Mutating a nanobody against the putative N-acetyltransferase YjaB

Target sequence: MPHQNQITSLVPSDYLQALELWESSVRATHSFLTEQEIQSLKPLVHSECLLKIPLFCMRDETGGVIGFIGVDIPKIEALFIDPAWRGKGIGRKLLEYAINELQAELVDVNEQNEQALSFYQHMGFEIAHRSEVDGFGKPYPLLHLKLPG

Starting nanobody, numbered sequentially along the chain: QVKLEESGGGLVQAGGSLRLSCAASERPSGDSYTAWFRQAPGAEREFVAVIEWSDGKPYYADSVKGRFTISRDNAKVTVYLQMNNLKREDTAVYFCAVILKLDAQFTFPFRFYWGQGTQVTVSS

Computed backbone of the complex, before any changes:
Amino acid sequence: MPHQNQITSLVPSDYLQALELWESSVRATHSFLTEQEIQSLKPLVHSECLLKIPLFCMRDETGGVIGFIGVDIPKIEALFIDPAWRGKGIGRKLLEYAINELQAELVDVNEQNEQALSFYQHMGFEIAHRSEVDGFGKPYPLLHLKLPG
Amino acid sequence: QVKLEESGGGLVQAGGSLRLSCAASERPSGDSYTAWFRQAPGAEREFVAVIEWSDGKPYYADSVKGRFTISRDNAKVTVYLQMNNLKREDTAVYFCAVILKLDAQFTFPFRFYWGQGTQVTVSS
Repeated sequence: MPHQNQITSLVPSDYLQALELWESSVRATHSFLTEQEIQSLKPLVHSECLLKIPLFCMRDETGGVIGFIGVDIPKIEALFIDPAWRGKGIGRKLLEYAINELQAELVDVNEQNEQALSFYQHMGFEIAHRSEVDGFGKPYPLLHLKLPG
Repeated sequence: QVKLEESGGGLVQAGGSLRLSCAASERPSGDSYTAWFRQAPGAEREFVAVIEWSDGKPYYADSVKGRFTISRDNAKVTVYLQMNNLKREDTAVYFCAVILKLDAQFTFPFRFYWGQGTQVTVSS
């Protein structure tokens, strides 16, 4: 019976590990954030992601969370992979689940997050709209991606 | 270009109250959050409370739940922190921050925009 790499719901008993996974992922991919900023974000990740968004995860052989995806249908709101498990298809499997089982069609990506943009484009998402500046008019464009239908 | 101005700090006796204000020079477009953080001498900056502009839902650190209330005034582009039943351990510089929502690799702040801080001192 295959138990590894099945996608299950992320439940409240997982939240501590999910926060640690988020922290490790962000530290590995968002070098422009200071450690103080990362620690300050943890309560927001808890309140705005873990408590609000339906979340699904993959686990290793010990039951530890190795990646999770959040979908507020039809929009992907979160996708985080444990850096130790990157390059092993975890992100692709989570995204395929969101598309096929949860009807996800939309995702927003910061233009400067080239790794995420390349990932979603490889999976068939296309840029539908671009916001040239952030909410304060600074040059941090946001790309609004859509899966063609 | 964006300026955040905190006010309302000061000296207060334990058990007292203060109301902090964070006024922004302009309203950000799109999704954003306004949060209060605090930093005691020699300590790391810690989260206090946050409110989302679009729905007004607040979230609080456990240490202040039931004592502090965060609220907003859309017309004045101002967020308030009502601090009741203050304790000596609430003594800190309080900073407001606006945090812009970023991307699906859930990184709430791509950008923090910080105020300069306002001192709160709680005496016995």

All structures and binding effects here, however plausible, are computed predictions rather than measurements.

Mutant 1. Q: The binder's Pro28, in CDR1, rests against the target's Phe136. After Pro28Leu, is the binder predicted to attach better? A: No, about as before. Leucine touches the same ring, so either nonpolar side chain seems adequate. The starting sequence remains the working design.

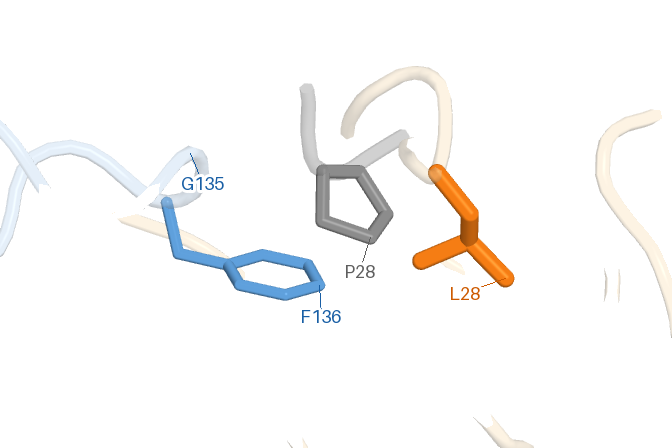
Pro28Leu near Gly135 and Phe136, with the old side chain gray, the new one orange and target residues blue. In every panel, a dashed line is a polar contact in that particular model; some don't hold up in repeat predictions, and the text doesn't count them.

Mutant 2. Q: In CDR3, Lys101 forms a salt bridge with the target's Glu77, and Phe112 lies against its Glu37 and Leu41. What verdict do the predictions give Lys101Tyr with Phe112Lys? A: Unfavourable; binding goes down, and both are discarded. The binder cannot be placed reliably. Removing a charge pair or putting a charge beside leucine could each be responsible.

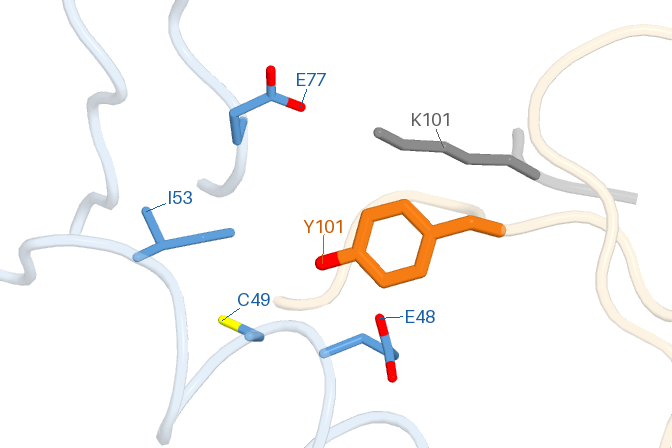
Lys101Tyr, laid onto the earlier pose, near the target's Glu48, Cys49, Ile53 and Glu77.

Mutant 3. Q: Ser29 in CDR1 grazes the target's Gly135, while Tyr113 in CDR3 hydrogen-bonds to its Asp134 and touches Phe136 and Lys138. If I introduce Ser29Tyr and Tyr113Trp, does predicted binding go down? A: No, it holds steady. Tyr29 reaches the target's Val133, while Trp113 keeps only Phe136, so gains and losses may cancel. The working design is unchanged.

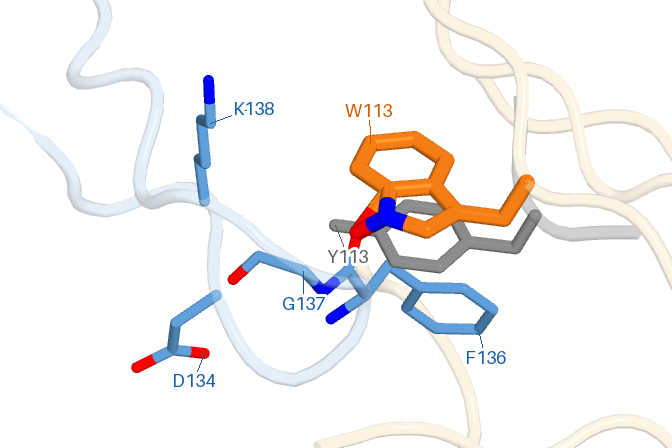
Tyr113Trp beside the target's Asp134, Phe136, Gly137 and Lys138.

Mutant 4. Q: Val50 in CDR2 touches the target's Leu44, and Ala104 in CDR3 makes backbone hydrogen bonds with its Leu79 and Asp108. How do Val50Tyr and Ala104Gly change modelled binding? A: They boost it, and this becomes the working design. Tyr50 hydrogen-bonds to Ser47 and Glu48 on a target helix, while Gly104 gives up the backbone bonds. Tyrosine's reach and hydroxyl may suit that polar patch, or glycine may let CDR3 settle differently; their effects cannot be separated.

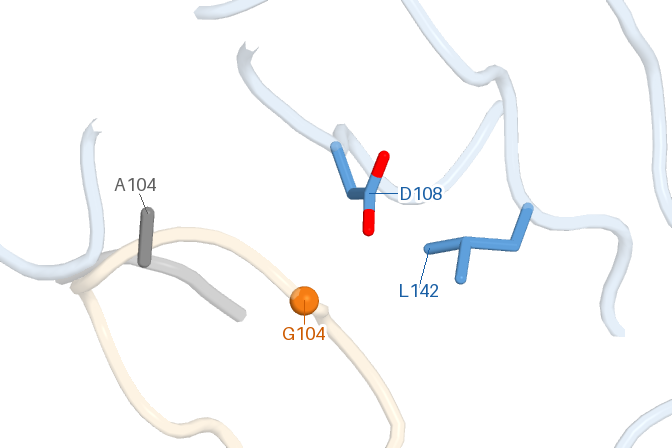
Ala104Gly near the target's Asp108 and Leu142, with the old binder laid onto the new pose.

Mutant 5. Q: Ile99 in CDR3 only brushes the target's Leu41 and Leu44. Is Ile99Phe predicted to harm or help the complex? A: To harm it, so isoleucine stays. The ring does meet Leu44, but the binder's Asp103 leaves the target's Val109 and Asn110 and approaches the like-charged Asp108. The extra bulk probably displaces the loop.

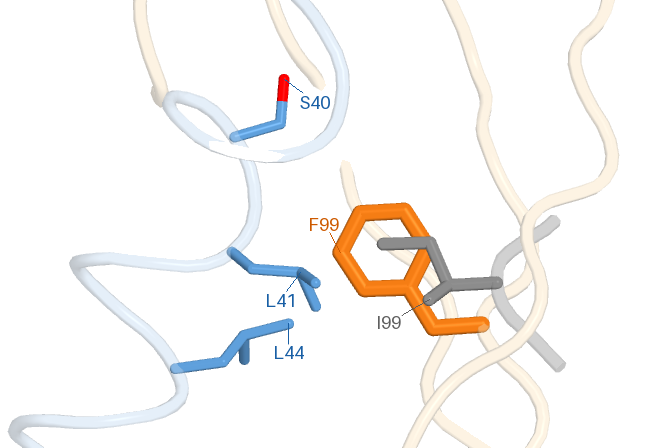
Ile99Phe beside the target's Ser40, Leu41 and Leu44.

Mutant 6. Q: The binder's Tyr50 bonds to the target's Ser47 and Glu48, and Phe108 in CDR3 lightly touches its Phe80. After Tyr50Gln and Phe108Tyr, is attachment expected to improve? A: No, it is predicted to be much weaker, and neither is kept. No dependable pose emerges. Glutamine may be unable to replace the ring at 50, or a hydroxyl at 108 may fit poorly among nonpolar neighbours.

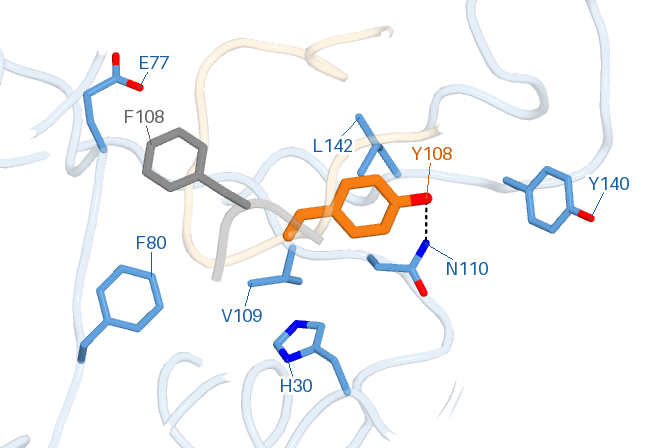
Phe108Tyr among target residues including His30, Glu77, Phe80 and Tyr140.

Mutant 7. Q: The binder's Phe112 lies against Glu37, Ser40 and Leu41 of a target helix. What is the computed verdict on Phe112Tyr? A: Strongly unfavourable; binding falls sharply, and phenylalanine stays. The complex has no trustworthy pose. Only a hydroxyl is added, which suggests that this site lacks room or a partner for a polar tip.

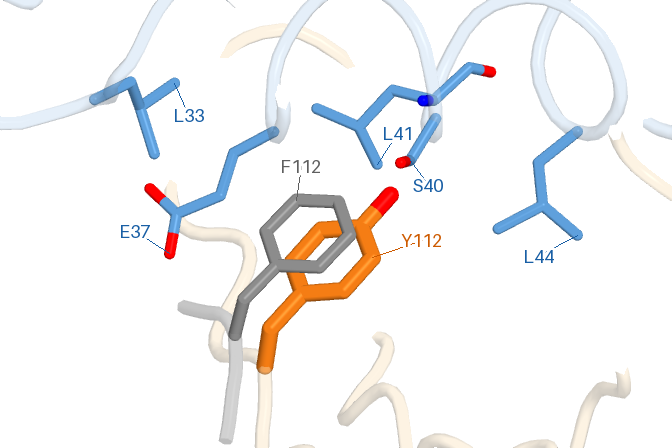
Phe112Tyr beside the target's Leu33, Glu37, Ser40, Leu41 and Leu44.

Mutant 8. Q: In CDR3, Phe106 touches the target's Leu79 and pairs backbones with its Glu77, while Tyr113 leans on its Phe136. If I introduce Phe106Leu and Tyr113Ala, does modelled binding go down? A: Yes, it drops, and both are set aside. Leu106 shifts its backbone bond to Leu79, Ala113 still touches Phe136, and the binder's Asp103 again nears the target's Asp108. Smaller side chains may hold the loop less firmly, though neither mutation is tested alone.

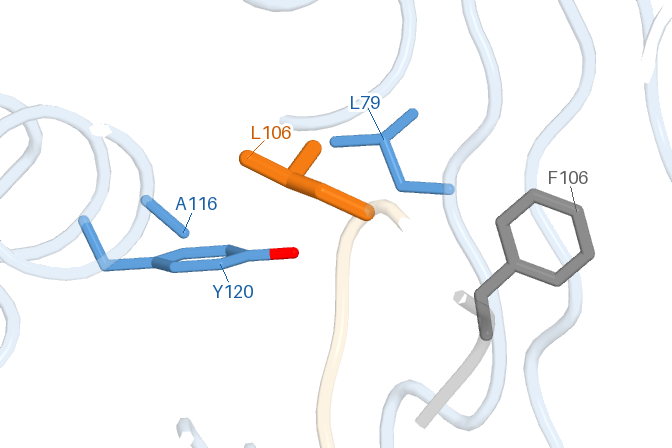
Phe106Leu near the target's Leu79, Ala116 and Tyr120, with the old binder laid onto the new pose.

Mutant 9. Q: Pro109 in CDR3 sits against the target's His30 and Phe32. How does Pro109Phe change predicted binding? A: It boosts binding and joins the working design. Phe109 keeps His30 and reaches the target's Asn110 and Tyr140. The gain may come from reaching Tyr140, or from freeing the backbone of proline's constraint.

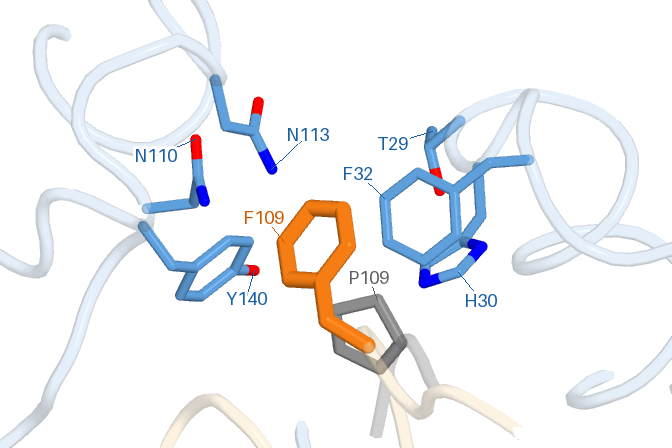
Pro109Phe among the target's His30, Phe32, Asn110 and Tyr140.

Mutant 10. Q: The binder's Phe109 touches the target's His30, Asn110 and Tyr140. Is Phe109Asp expected to be harmful or helpful? A: Neither; it is roughly neutral, and phenylalanine stays. Asp109 loses the histidine and asparagine contacts but hydrogen-bonds to Tyr140. A ring is apparently not essential here: these very different residues both reach Tyr140, and both relieve proline's constraint.

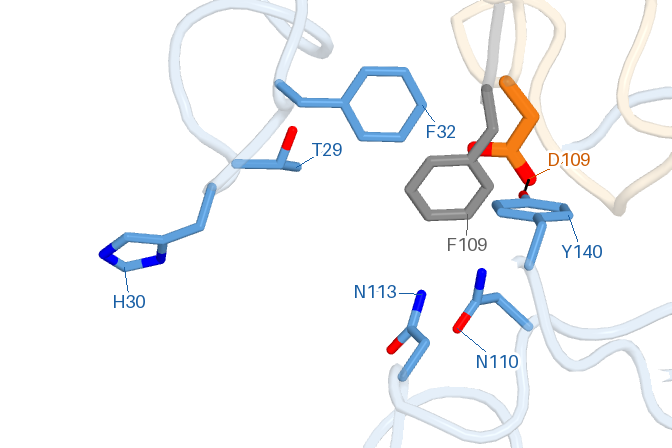
Phe109Asp among the target's His30, Phe32, Asn110 and Tyr140.

Mutant 11. Q: With Phe109 in place, the binder's Phe112 touches the target's Leu33 as well as Glu37, Ser40 and Leu41. Does Phe112Tyr give better predicted attachment in this setting? A: No, far poorer, and it is rejected. Again no reliable pose is found. The same result in both backgrounds supports a snug site that needs a nonpolar tip.

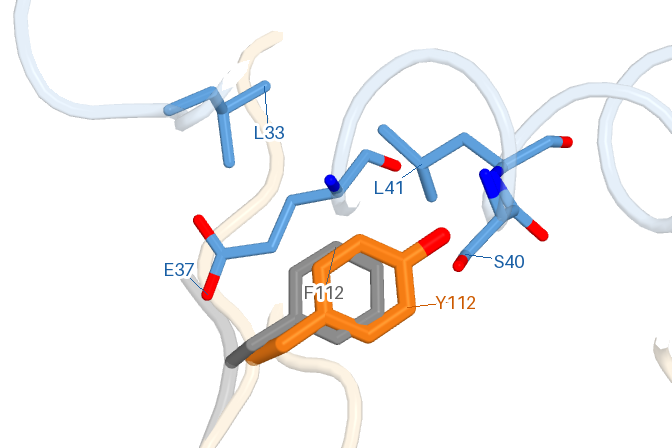
Phe112Tyr, laid onto the earlier pose, beside the target's Leu33, Glu37, Ser40 and Leu41.

Mutant 12. Q: In CDR3, Gly104 skims the target's Glu77 and Asp108, and Phe108 rests on its Phe80. What verdict do the predictions give Gly104Leu with Phe108Met? A: Very unfavourable; binding goes far down, and neither is kept. Leu104 meets the target's Cys49, Ala78 and Phe80, and Met108 its Trp22, Val26, Leu33 and Leu41. These plausible contacts do not explain the loss, though the changed partners suggest a rearranged loop.

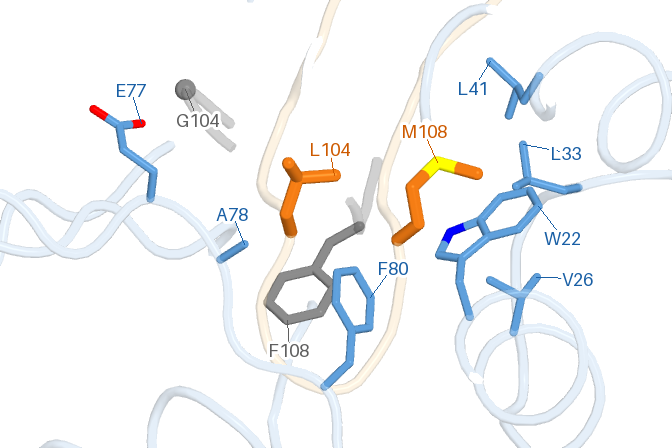
Gly104Leu and Phe108Met with target residues including Trp22, Val26, Leu41, Ala78 and Phe80.

Mutant 13. Q: Arg27 in CDR1 grazes the target's Phe136, and Leu102 in CDR3 lies against its Asp134 and Tyr140. If I introduce Arg27Trp and Leu102Ala, does computed binding go down? A: Yes, it drops, and the working design stands. Trp27 remains marginal, while Ala102 only brushes the target's Leu142. Losing leucine's packing is the likelier cause, although it is not isolated.

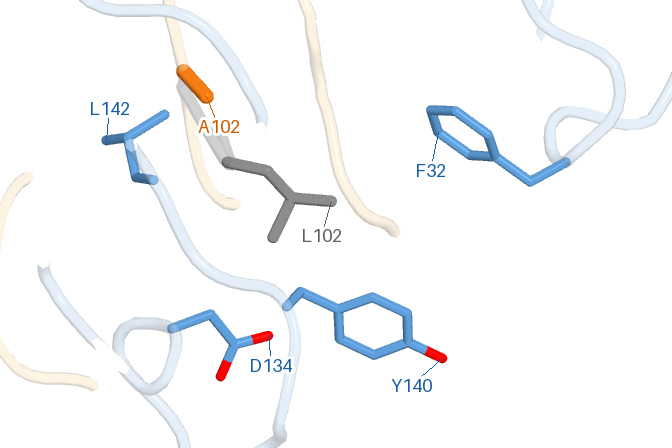
Leu102Ala near the target's Phe32, Asp134, Tyr140 and Leu142.

Mutant 14. Q: The binder's Leu102 touches the target's Asp134 and Tyr140, and Gln105, also in CDR3, touches its Glu77 and Val107. How do Leu102Phe and Gln105Arg change predicted binding? A: They erode it and are dropped. Phe102 moves to the target's Leu142, Arg105 scarcely meets Glu77 despite their opposite charges, and the binder's Arg111 loses a salt bridge to Asp134. Either larger side chain may fit poorly.

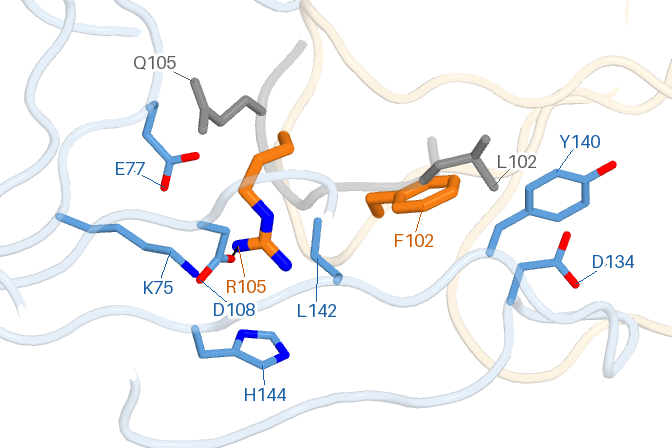
Leu102Phe and Gln105Arg with target residues including Glu77, Asp134, Tyr140 and Leu142.

Mutant 15. Q: Val98 in CDR3 touches the target's Phe136, and Leu102 sits against its Asp134 and Tyr140. Is Val98Arg with Leu102Thr modelled as harmful or helpful? A: Very harmful, so neither is carried forward. Arg98 still touches Phe136, but the binder's Glu26 and Pro28 lose that ring, perhaps crowded out. Thr102, like alanine and phenylalanine, misses leucine's partners, which may also contribute.

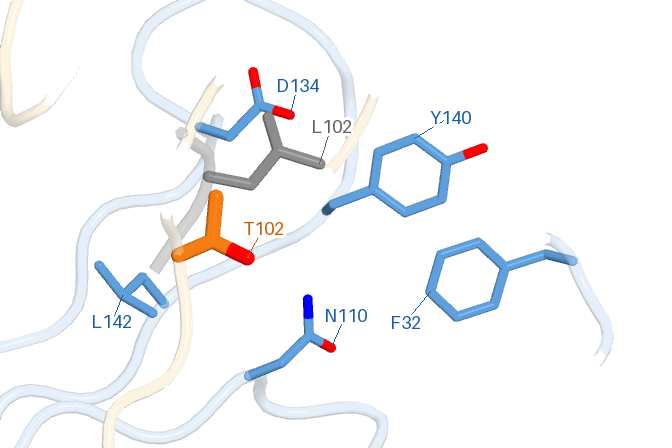
Leu102Thr near the target's Phe32, Asn110, Asp134, Tyr140 and Leu142.

Mutant 16. Q: Tyr59 in CDR2 touches the target's Ser47, and Phe110 in CDR3 covers its Leu41 and Leu44. After Tyr59Met and Phe110Leu, is the binder predicted to attach better? A: No, much less well, and both are discarded. No convincing pose remains. Each mutation removes a broad ring from the helical face, so either could leave it poorly covered.

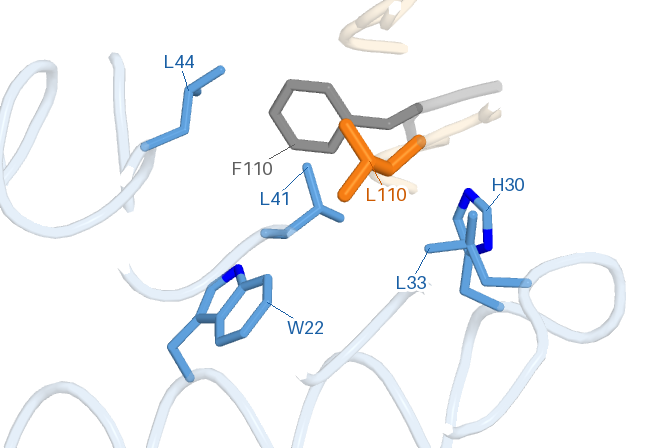
Phe110Leu, laid onto the earlier pose, near the target's Trp22, His30, Leu33, Leu41 and Leu44.

Mutant 17. Q: In CDR3, Leu100 lies along the target's Asp134, Gly135 and Phe136, and Asp103 just reaches its Asp108 and Leu142. What is the computed verdict on Leu100Gln with Asp103Gly? A: Favourable; binding goes up, and both enter the working design. Gln100 keeps Phe136 and hydrogen-bonds to the backbone of Asp134, while Gly103 makes little contact. The binder's Arg111 trades its salt bridge for a hydrogen bond to the target's Tyr140. Glutamine's new bond or the removal of a negative charge near Asp108 could each help.

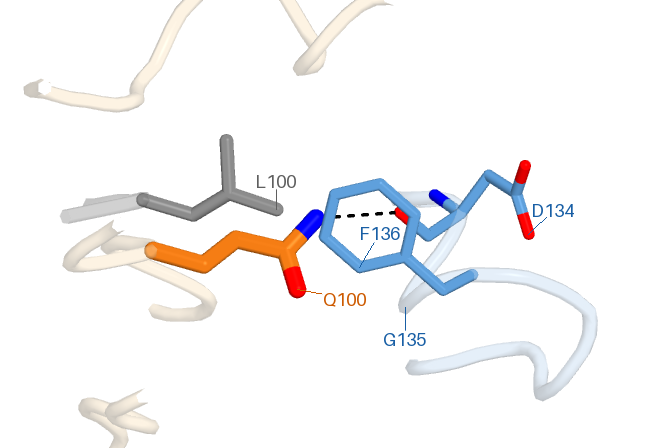
Leu100Gln beside the target's Asp134, Gly135 and Phe136.

Mutant 18. Q: Asp55 in CDR2 has no lasting contact with the target, and Thr107 in CDR3 only brushes its Trp22 and Phe80. If I introduce Asp55Gly and Thr107Ser, does predicted binding go down? A: Yes, it drops, and neither is kept. Neither new residue holds a contact, but the pose shifts, and the binder's Gln100 and Leu102 lose hydrogen bonds to the target's Asp134 and Asn110. One or both original residues may support loop shape.

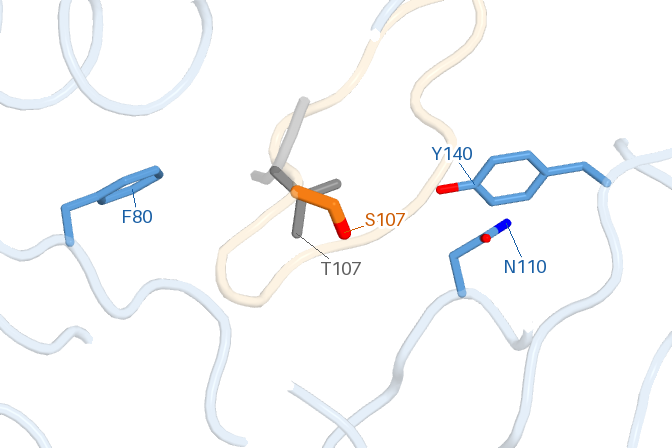
Thr107Ser near the target's Phe80, Asn110 and Tyr140.

The best design is mutant 17, which carries Val50Tyr, Leu100Gln, Asp103Gly, Ala104Gly and Pro109Phe. It is predicted to bind far better than the start, with a confidently modelled interface.

Final sequence: QVKLEESGGGLVQAGGSLRLSCAASERPSGDSYTAWFRQAPGAEREFVAYIEWSDGKPYYADSVKGRFTISRDNAKVTVYLQMNNLKREDTAVYFCAVIQKLGGQFTFFFRFYWGQGTQVTVSS

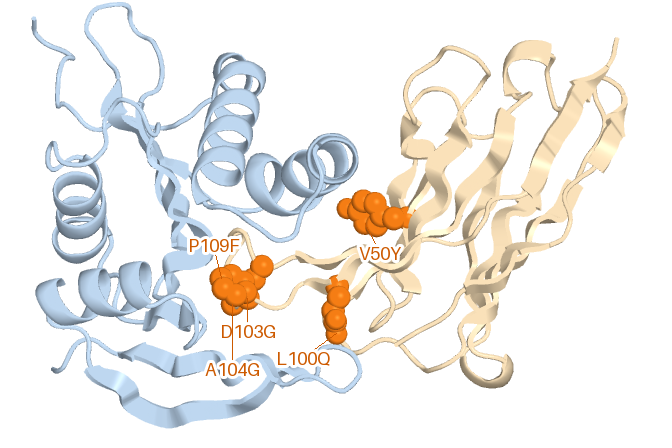
The final complex, with the target pale blue, the binder pale orange and side chains that differ from the start as orange spheres.

On the target's helical face, the predictions favor aromatic side chains. The binder's Phe112 covers Leu33, Glu37, Ser40 and Leu41, and is the clearest requirement, since even tyrosine fares badly. Phe106 and Phe110 cover the patch around the target's Leu44, with Ile99 alongside. At the polar end, the binder's Tyr50 and Tyr59 supply hydrogen bonds among Ser47, Glu48 and Lys52.

Around the target's Asp134, Phe136 and Tyr140, the favored binder has valine at 98, glutamine at 100 and leucine at 102, while 109 accepts phenylalanine or aspartate. Near the target's acidic Glu77 and Asp108, it has glycines at 103 and 104 and glutamine at 105. Most of these preferences rest on paired mutations and remain tentative.

The predictions argue against a polar group at binder position 112 and a ring at 99. Less firmly, they discourage replacing Leu102, adding bulk at 98 or 104, removing the rings that face the helices, and placing a negative charge near the target's Asp108.